Client: A methionine stands out at this site, an oily side chain just past two glutamates in a loop. The target is a RING-type E3 ubiquitin transferase from Vitis vinifera: MVSKCLTKTTYHSSDQNQEEAMCTICLEEYKSKEEVGRMKNCGHEYHVGCIRKWLSMKNSCPICKAPALANGLKEE

The starting nanobody is: QVQLVESGGGVVQPGRSLRLSCAASGSTSSIDMMGWYRQAPGKQRELVASIVIASGDTNYADSVKGRFTISRDNSKNTMYLQMNSLKPEDTAVYYCYAVVQITKTEERRIHRAYWGQGTQVTVSS

In silico complex, binder last:
Amino acid sequence: MVSKCLTKTTYHSSDQNQEEAMCTICLEEYKSKEEVGRMKNCGHEYHVGCIRKWLSMKNSCPICKAPALANGLKEE
Amino acid sequence: QVQLVESGGGVVQPGRSLRLSCAASGSTSSIDMMGWYRQAPGKQRELVASIVIASGDTNYADSVKGRFTISRDNSKNTMYLQMNSLKPEDTAVYYCYAVVQITKTEERRIHRAYWGQGTQVTVSS
């Protein structure tokens, strides 16, 4: 898993009248209690499942192309 | 705000081609990525193709790779989807979408998508 490049958070509904944030991989709005993955390198956010699948195919942020599994990534 | 208008849909026989167009207007300088998704009755939305504006990098769903090509006009306000070798499984409403940054904090970059009204593509004999 690529958990070392993501910060996981739980989505909570914001103000009732705010623009709805969404996962731009699947184009679905986040629902309350869904897990959101934030790229540590660039700060962009996606559903955890969506970004994991994406990173299995490409080592880059879908939006800004910043490397996700950077060259110096340290493994355990 | 971004407004998107799709065109080019229609009814065609299997094996034929269609070219979809997407005209973008409004605050187009804030768009980071554009693409196409489709939705058939009773199915979830499927991302078809996308292009990152700054880098030109493209991405395609496995179901369409080798058959569909996303491109942009020299004007850069119009995006196209060339759809070749169409199959009945490609029948759907096709939506152009644009990804726009809506929130930026010290740790987070939050986006949302806008999309148009859609254009119907029907592939049947």

Consultant: That is target M22, whose backbone hydrogen-bonds to that of binder H111 in CDR3. The same binder loop runs along the target strand G43 to E45. Numbering is sequential along each chain, with no antibody scheme. All structures and binding effects here are computed rather than measured.

Client: What comes of T58->W/Y114->H, in CDR2 and CDR3?

Consultant: Predicted binding is about the same, so the parent sequence stays. Binder position 58 has no lasting contact either way, and 114 gives up only a faint touch on target E19.

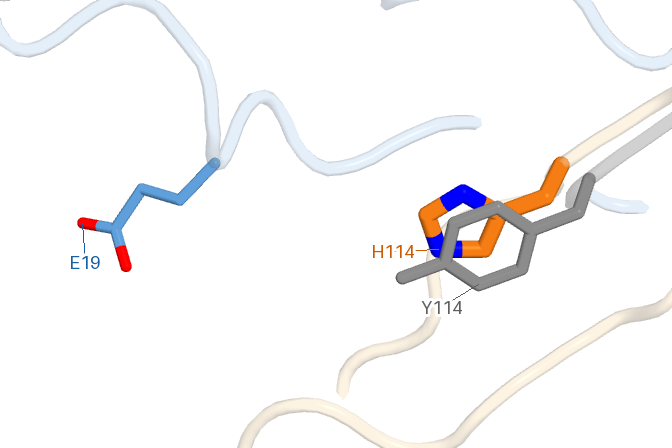
Y114->H is shown near target E19, with the old side chain gray, the new one orange and target residues blue. These views use one predicted model apiece and draw its polar contacts as dashes; the discussion ignores those that don't recur across predictions.

Client: And E107->G/I110->V/R112->Y, all in CDR3?

Consultant: This candidate is predicted to bind better and becomes the parent sequence. Y112 lies against target E19, E20 and A21, where arginine met E19 and M22. V110 settles against target A21, while G107 only grazes the target. Binder D32 and V52 also reach target I63, though some contacts elsewhere go. The broad ring may suit that loop, but the changes share the credit.

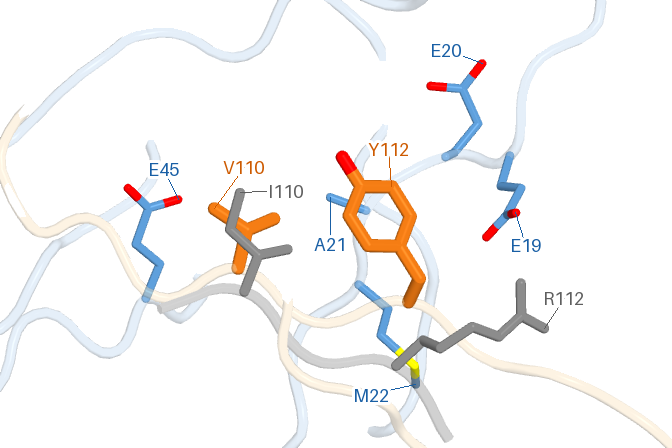
R112->Y and I110->V appear with target E19 to M22 and E45.

Client: How about Y97->M/Y112->L/Y114->N in CDR3?

Consultant: The modelled interaction gets weaker. L112 keeps target A21 but loses E19 and E20, and the other changes remove light touches on target L27 and E19. Leucine may cover that loop less well than tyrosine.

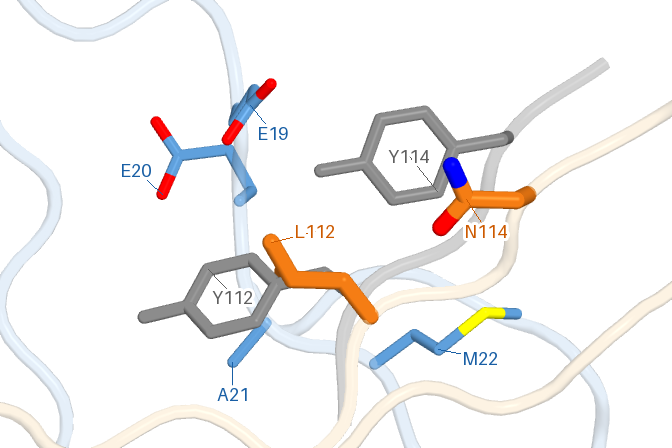
Y112->L and Y114->N appear beside target E19 to M22.

Client: What about D32->I/V52->R/Y97->I/R108->Y, spanning all three CDRs?

Consultant: It is predicted to bind far more weakly, with no reliable placement to show new contacts. In the parent sequence, D32 and V52 rest on target I63, and R108 forms a salt bridge with target E45. Tyrosine cannot supply that charge, which is one possible cause.

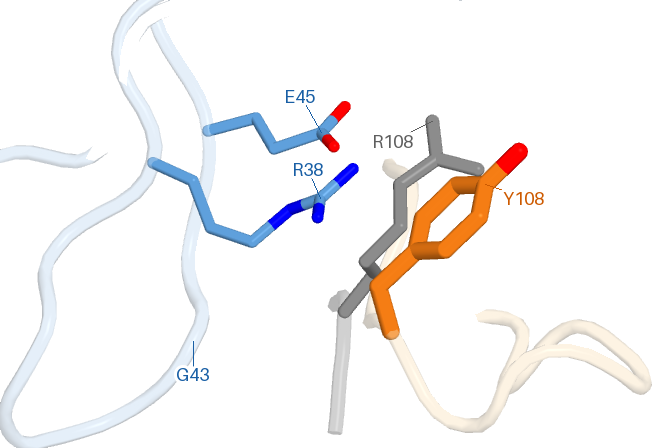
R108->Y is shown with target R38, G43 and E45.

Client: And D57->Y in CDR2, joined by R108->W/H111->L?

Consultant: These are predicted to impair binding greatly, and the complex is uncertain. They remove the charges that paired with target K65 and E45, along with the histidine lying against target T24 and H44. Any of those losses could matter.

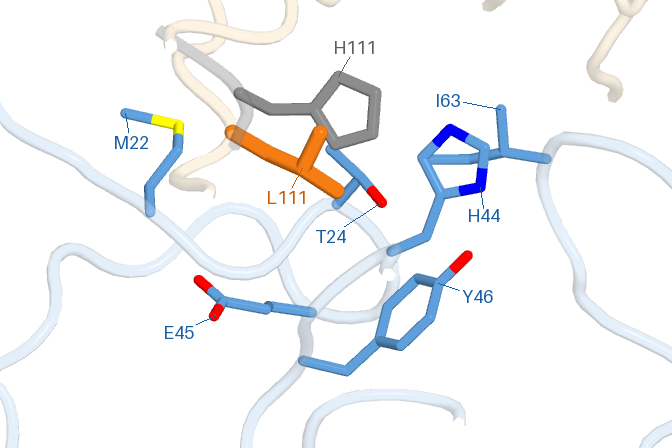
H111->L is shown among target M22, T24, H44 and I63.

Client: What does D57->S/Y97->F/V110->L/Y114->S do?

Consultant: It is predicted to diminish binding, and its geometry is unresolved. Serine cannot keep the salt bridge to target K65, and leucine may fit target A21 less neatly than valine. Both binder tyrosines had only marginal contacts.

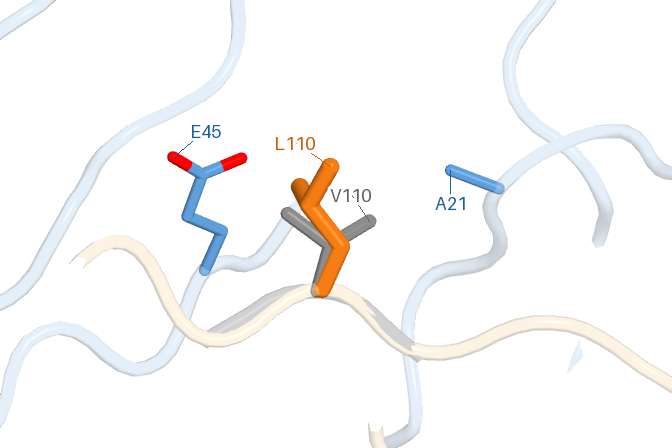
V110->L appears with target A21 and E45.

Client: How does D57->N/G107->Y/R109->K fare?

Consultant: The modelled interaction gets much weaker, with no dependable structure. In the parent sequence, G107 skims target C42 and G43, while R109 pairs its backbone with target G43 and E45. A bulky ring at 107 might disturb that pairing, though the changes cannot be separated.

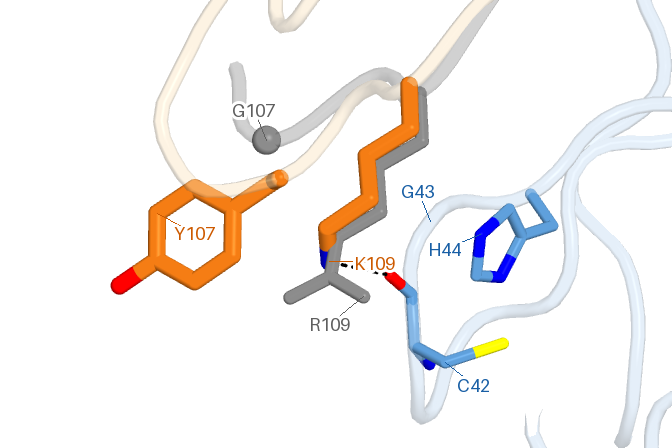
R109->K and G107->Y are shown by target C42, G43 and H44.

Client: And A54->Q/D57->P/Y97->N/R109->K, across CDR2 and CDR3?

Consultant: Predicted binding holds about level, and the parent sequence stays. K109 keeps arginine's backbone bonds, so lysine can serve here. The bridge to target K65 and some packing on I63 disappear, while binder R45, A113 and W115 gain contacts with target E29. Those gains may offset the losses.

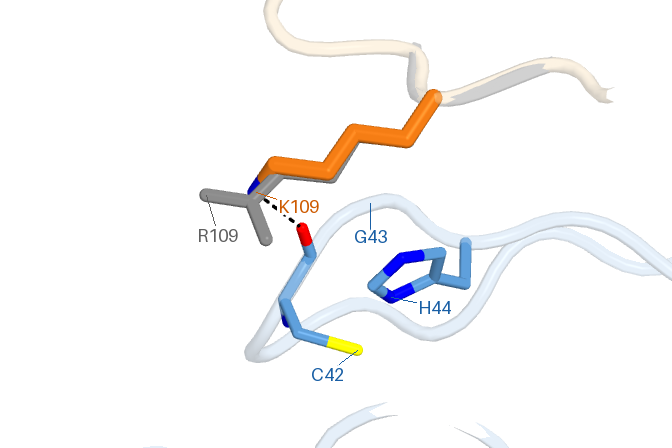
R109->K is shown alongside target C42, G43 and H44.

Client: What happens with G107->R/R108->Y?

Consultant: This candidate is predicted to bind far worse and cannot be placed with confidence. Position 108 loses the charge that paired with target E45, and an arginine next door apparently does not compensate. Replacing glycine could also restrict the loop near target G43.

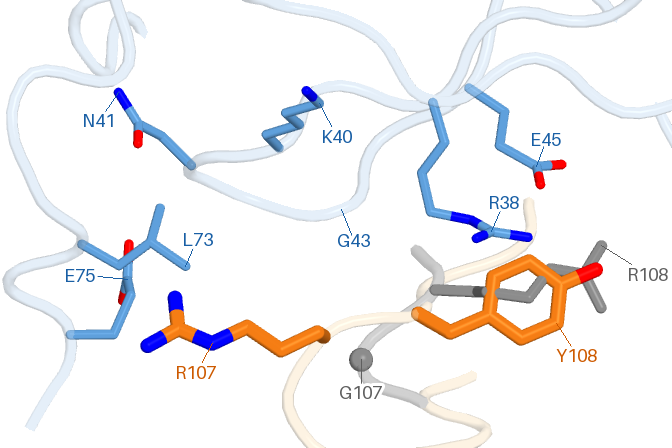
R108->Y and G107->R appear near target R38, G43 and E45.

Client: And V99->A/V100->A/Y112->R in CDR3?

Consultant: They are predicted to impair binding. R112 makes a salt bridge with target E20 but gives up tyrosine's packing on E19 and A21. Binder position 99 shifts from target M22 to T24, and 100 has no stable contact either way. The new charge pair seems insufficient to cover the lost packing.

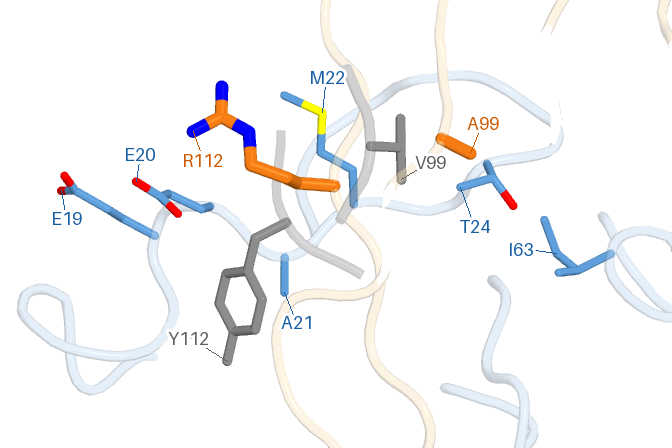
Y112->R and V99->A are shown with target E19 to M22 and T24.

Client: What about D32->Y/R109->Y/Y112->L?

Consultant: Much weaker binding is predicted, without a trustworthy arrangement. The old side chains lay against target I63, G43 and H44, and E19 to A21, respectively. Disturbing these patches together may be too much.

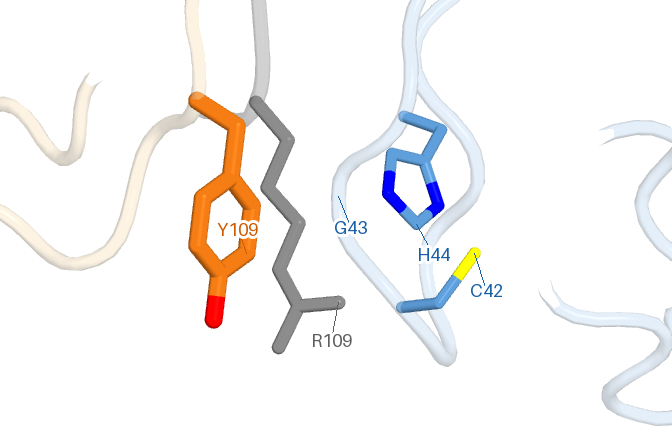
R109->Y appears beside target C42, G43 and H44.

Client: How does I53->V/G56->S/Y112->R/A113->R compare?

Consultant: The modelled interaction is essentially unchanged, so nothing carries forward. Where alanine only brushed target M22, R113 rests against it, hydrogen-bonds to the L27 backbone and forms a salt bridge with E29. However, R112 loses most of tyrosine's packing, and the two CDR2 positions make no lasting contact. A gain and a loss may be cancelling.

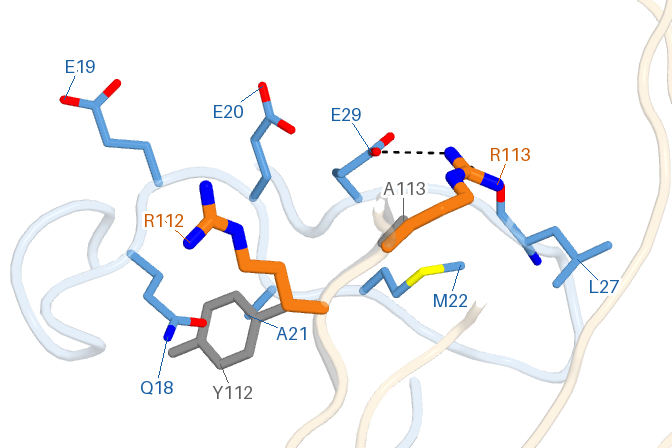
Y112->R and A113->R are shown with target E19 to M22, L27 and E29.

Client: And D57->M/Y97->L/R109->E?

Consultant: These are predicted to diminish binding sharply, leaving the new contacts unknown. Methionine cannot form the bridge to target K65. Glutamate at binder 109 also brings negative charge toward an already acidic site, which may repel it.

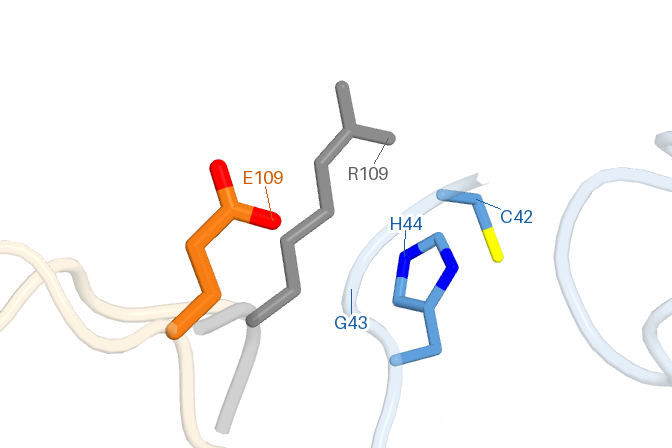
R109->E is shown with target C42, G43 and H44.

Client: What follows from G107->Y/H111->W?

Consultant: The candidate is predicted to bind much more weakly, and no convincing complex emerges. Both changes add bulk, one beside target C42 and G43, the other where histidine meets target M22, T24 and H44. Crowding around the backbone bonds is a plausible reason.

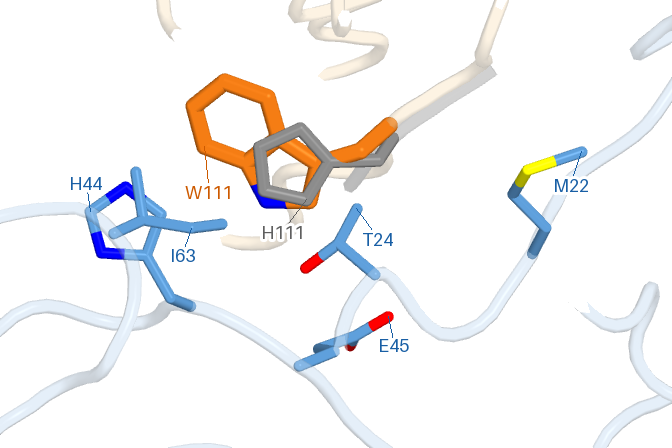
H111->W appears among target M22, T24, H44 and I63.

Client: How about R108->K/Y112->R/A113->V/Y114->R?

Consultant: The modelled interaction gets far weaker, with no reliable geometry. Lysine keeps the charge at 108 but may not reproduce arginine's fit against target R38 and E45. The ring covering target E19 to A21 goes too, so lysine alone cannot be blamed.

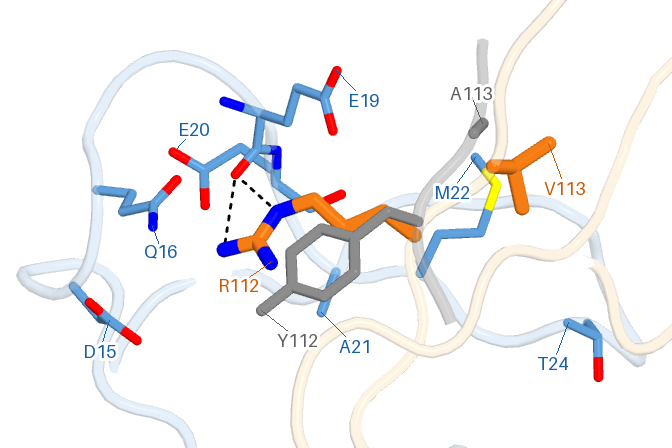
Y112->R and A113->V are shown near target E19 to M22.

Client: And V52->I/A113->R?

Consultant: This pair is predicted to boost binding greatly and gives the new parent sequence. R113 again reaches target M22, the L27 backbone and E29, this time with binder Y112 retained. Arginine suits that spot because its hydrocarbon stem can lie on methionine while its charged tip meets oxygen atoms. I52 only grazes target P62 and I63, where valine sat against I63, so R113 is the likelier contributor, though it is not isolated.

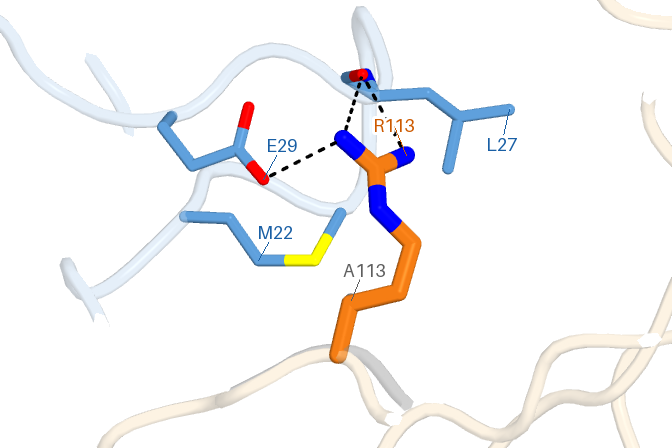
A113->R is shown with target M22, L27 and E29.

Client: What does T105->P/G107->E/Y112->R/R113->A do in CDR3?

Consultant: It is predicted to bind far worse. A113 still meets target M22 but loses the bonds to L27 and E29, and R112 lacks tyrosine's contact with target A21. Neither P105 nor E107 holds a target contact. This fits a role for Y112 and R113 together, though altered loop shape could contribute.

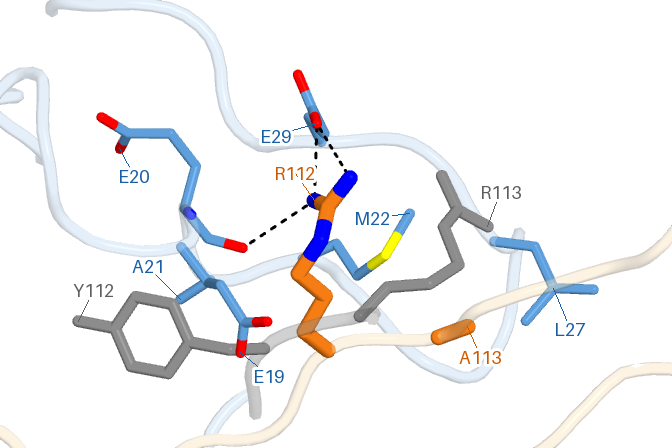
Y112->R and R113->A appear with target E19 to M22, L27 and E29.

Client: And I53->V/Y97->D/V99->A/Q101->E, in CDR2 and CDR3?

Consultant: These are predicted to improve binding, and all enter the parent sequence. E101 keeps glutamine's hydrogen bond to target H44, perhaps more strongly as a charged acceptor. A99 eases off target M22, binder M33 gains packing on target T24, and V53 and D97 have no stable contact. The contacts do not clearly explain the gain.

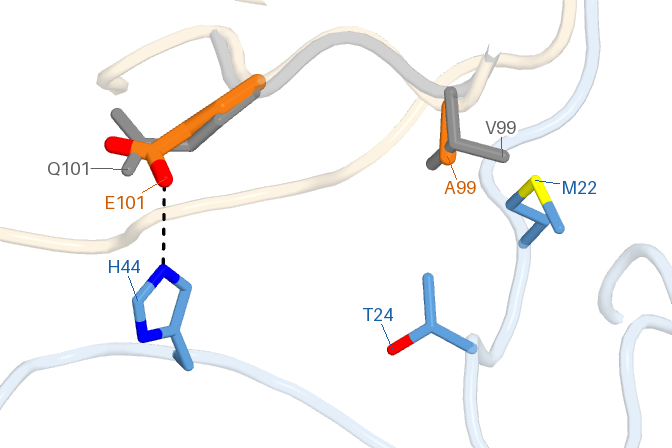
V99->A and Q101->E are shown with target M22, T24 and H44.

Client: What about D57->Q/R109->S/H111->S/R113->Y?

Consultant: Binding is predicted to be much worse, and the placement is uncertain. The charges that paired with target K65 and E29 are gone. Serines could still make backbone bonds, but offer little surface to target H44, T24 and I63, which may leave CDR3 poorly supported.

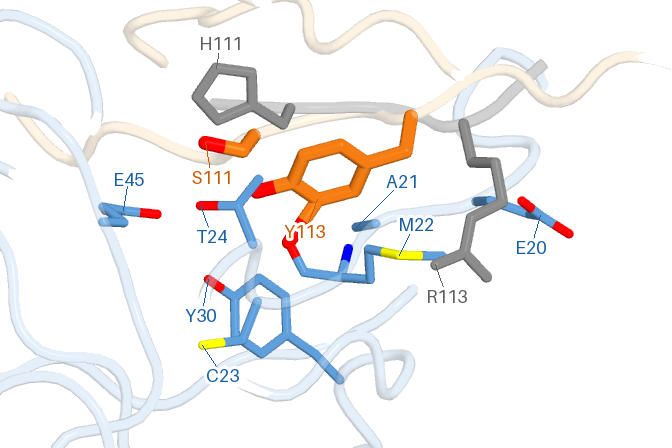
R113->Y and H111->S appear near target M22, T24 and E45.

Client: Which design comes out best overall?

Consultant: The one carrying V52->I/I53->V/Y97->D/V99->A/Q101->E/E107->G/I110->V/R112->Y/A113->R. It is predicted to bind far more tightly than the start, with a confidently modelled interface. Its sequence is: QVQLVESGGGVVQPGRSLRLSCAASGSTSSIDMMGWYRQAPGKQRELVASIIVASGDTNYADSVKGRFTISRDNSKNTMYLQMNSLKPEDTAVYYCDAAVEITKTEGRRVHYRYWGQGTQVTVSS

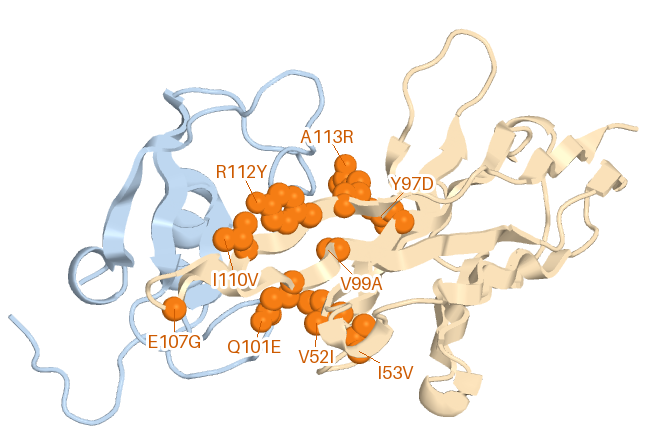
The final complex shows the target in pale blue and the binder in pale orange, with side chains that differ from the start as orange spheres.

Client: So what does this target want from a binder?

Consultant: The predictions favor a CDR3 that pairs its backbone with target G43 and E45 through position 109, and with target M22 through 111. Arginine suits 109, with lysine tolerated in one setting, and histidine suits 111. Around them, the preferred binder has R108 for target E45, Y112 across target E19 to A21, and R113 reaching target M22, L27 and E29.

Support comes from glycine at 107, valine at 110 and a hydrogen-bond partner for target H44 at 101. Binder M33 and L47 cover target L27, while binder D32 and I52 cover target I63. Binder D57 pairs with target K65, although one candidate loses that bridge without a net predicted cost.

The predictions argue against bulk at 107, acidic, aromatic or very small residues at 109, and replacing R108, H111, Y112 or R113. Because every candidate combines changes, each of these preferences remains an inference.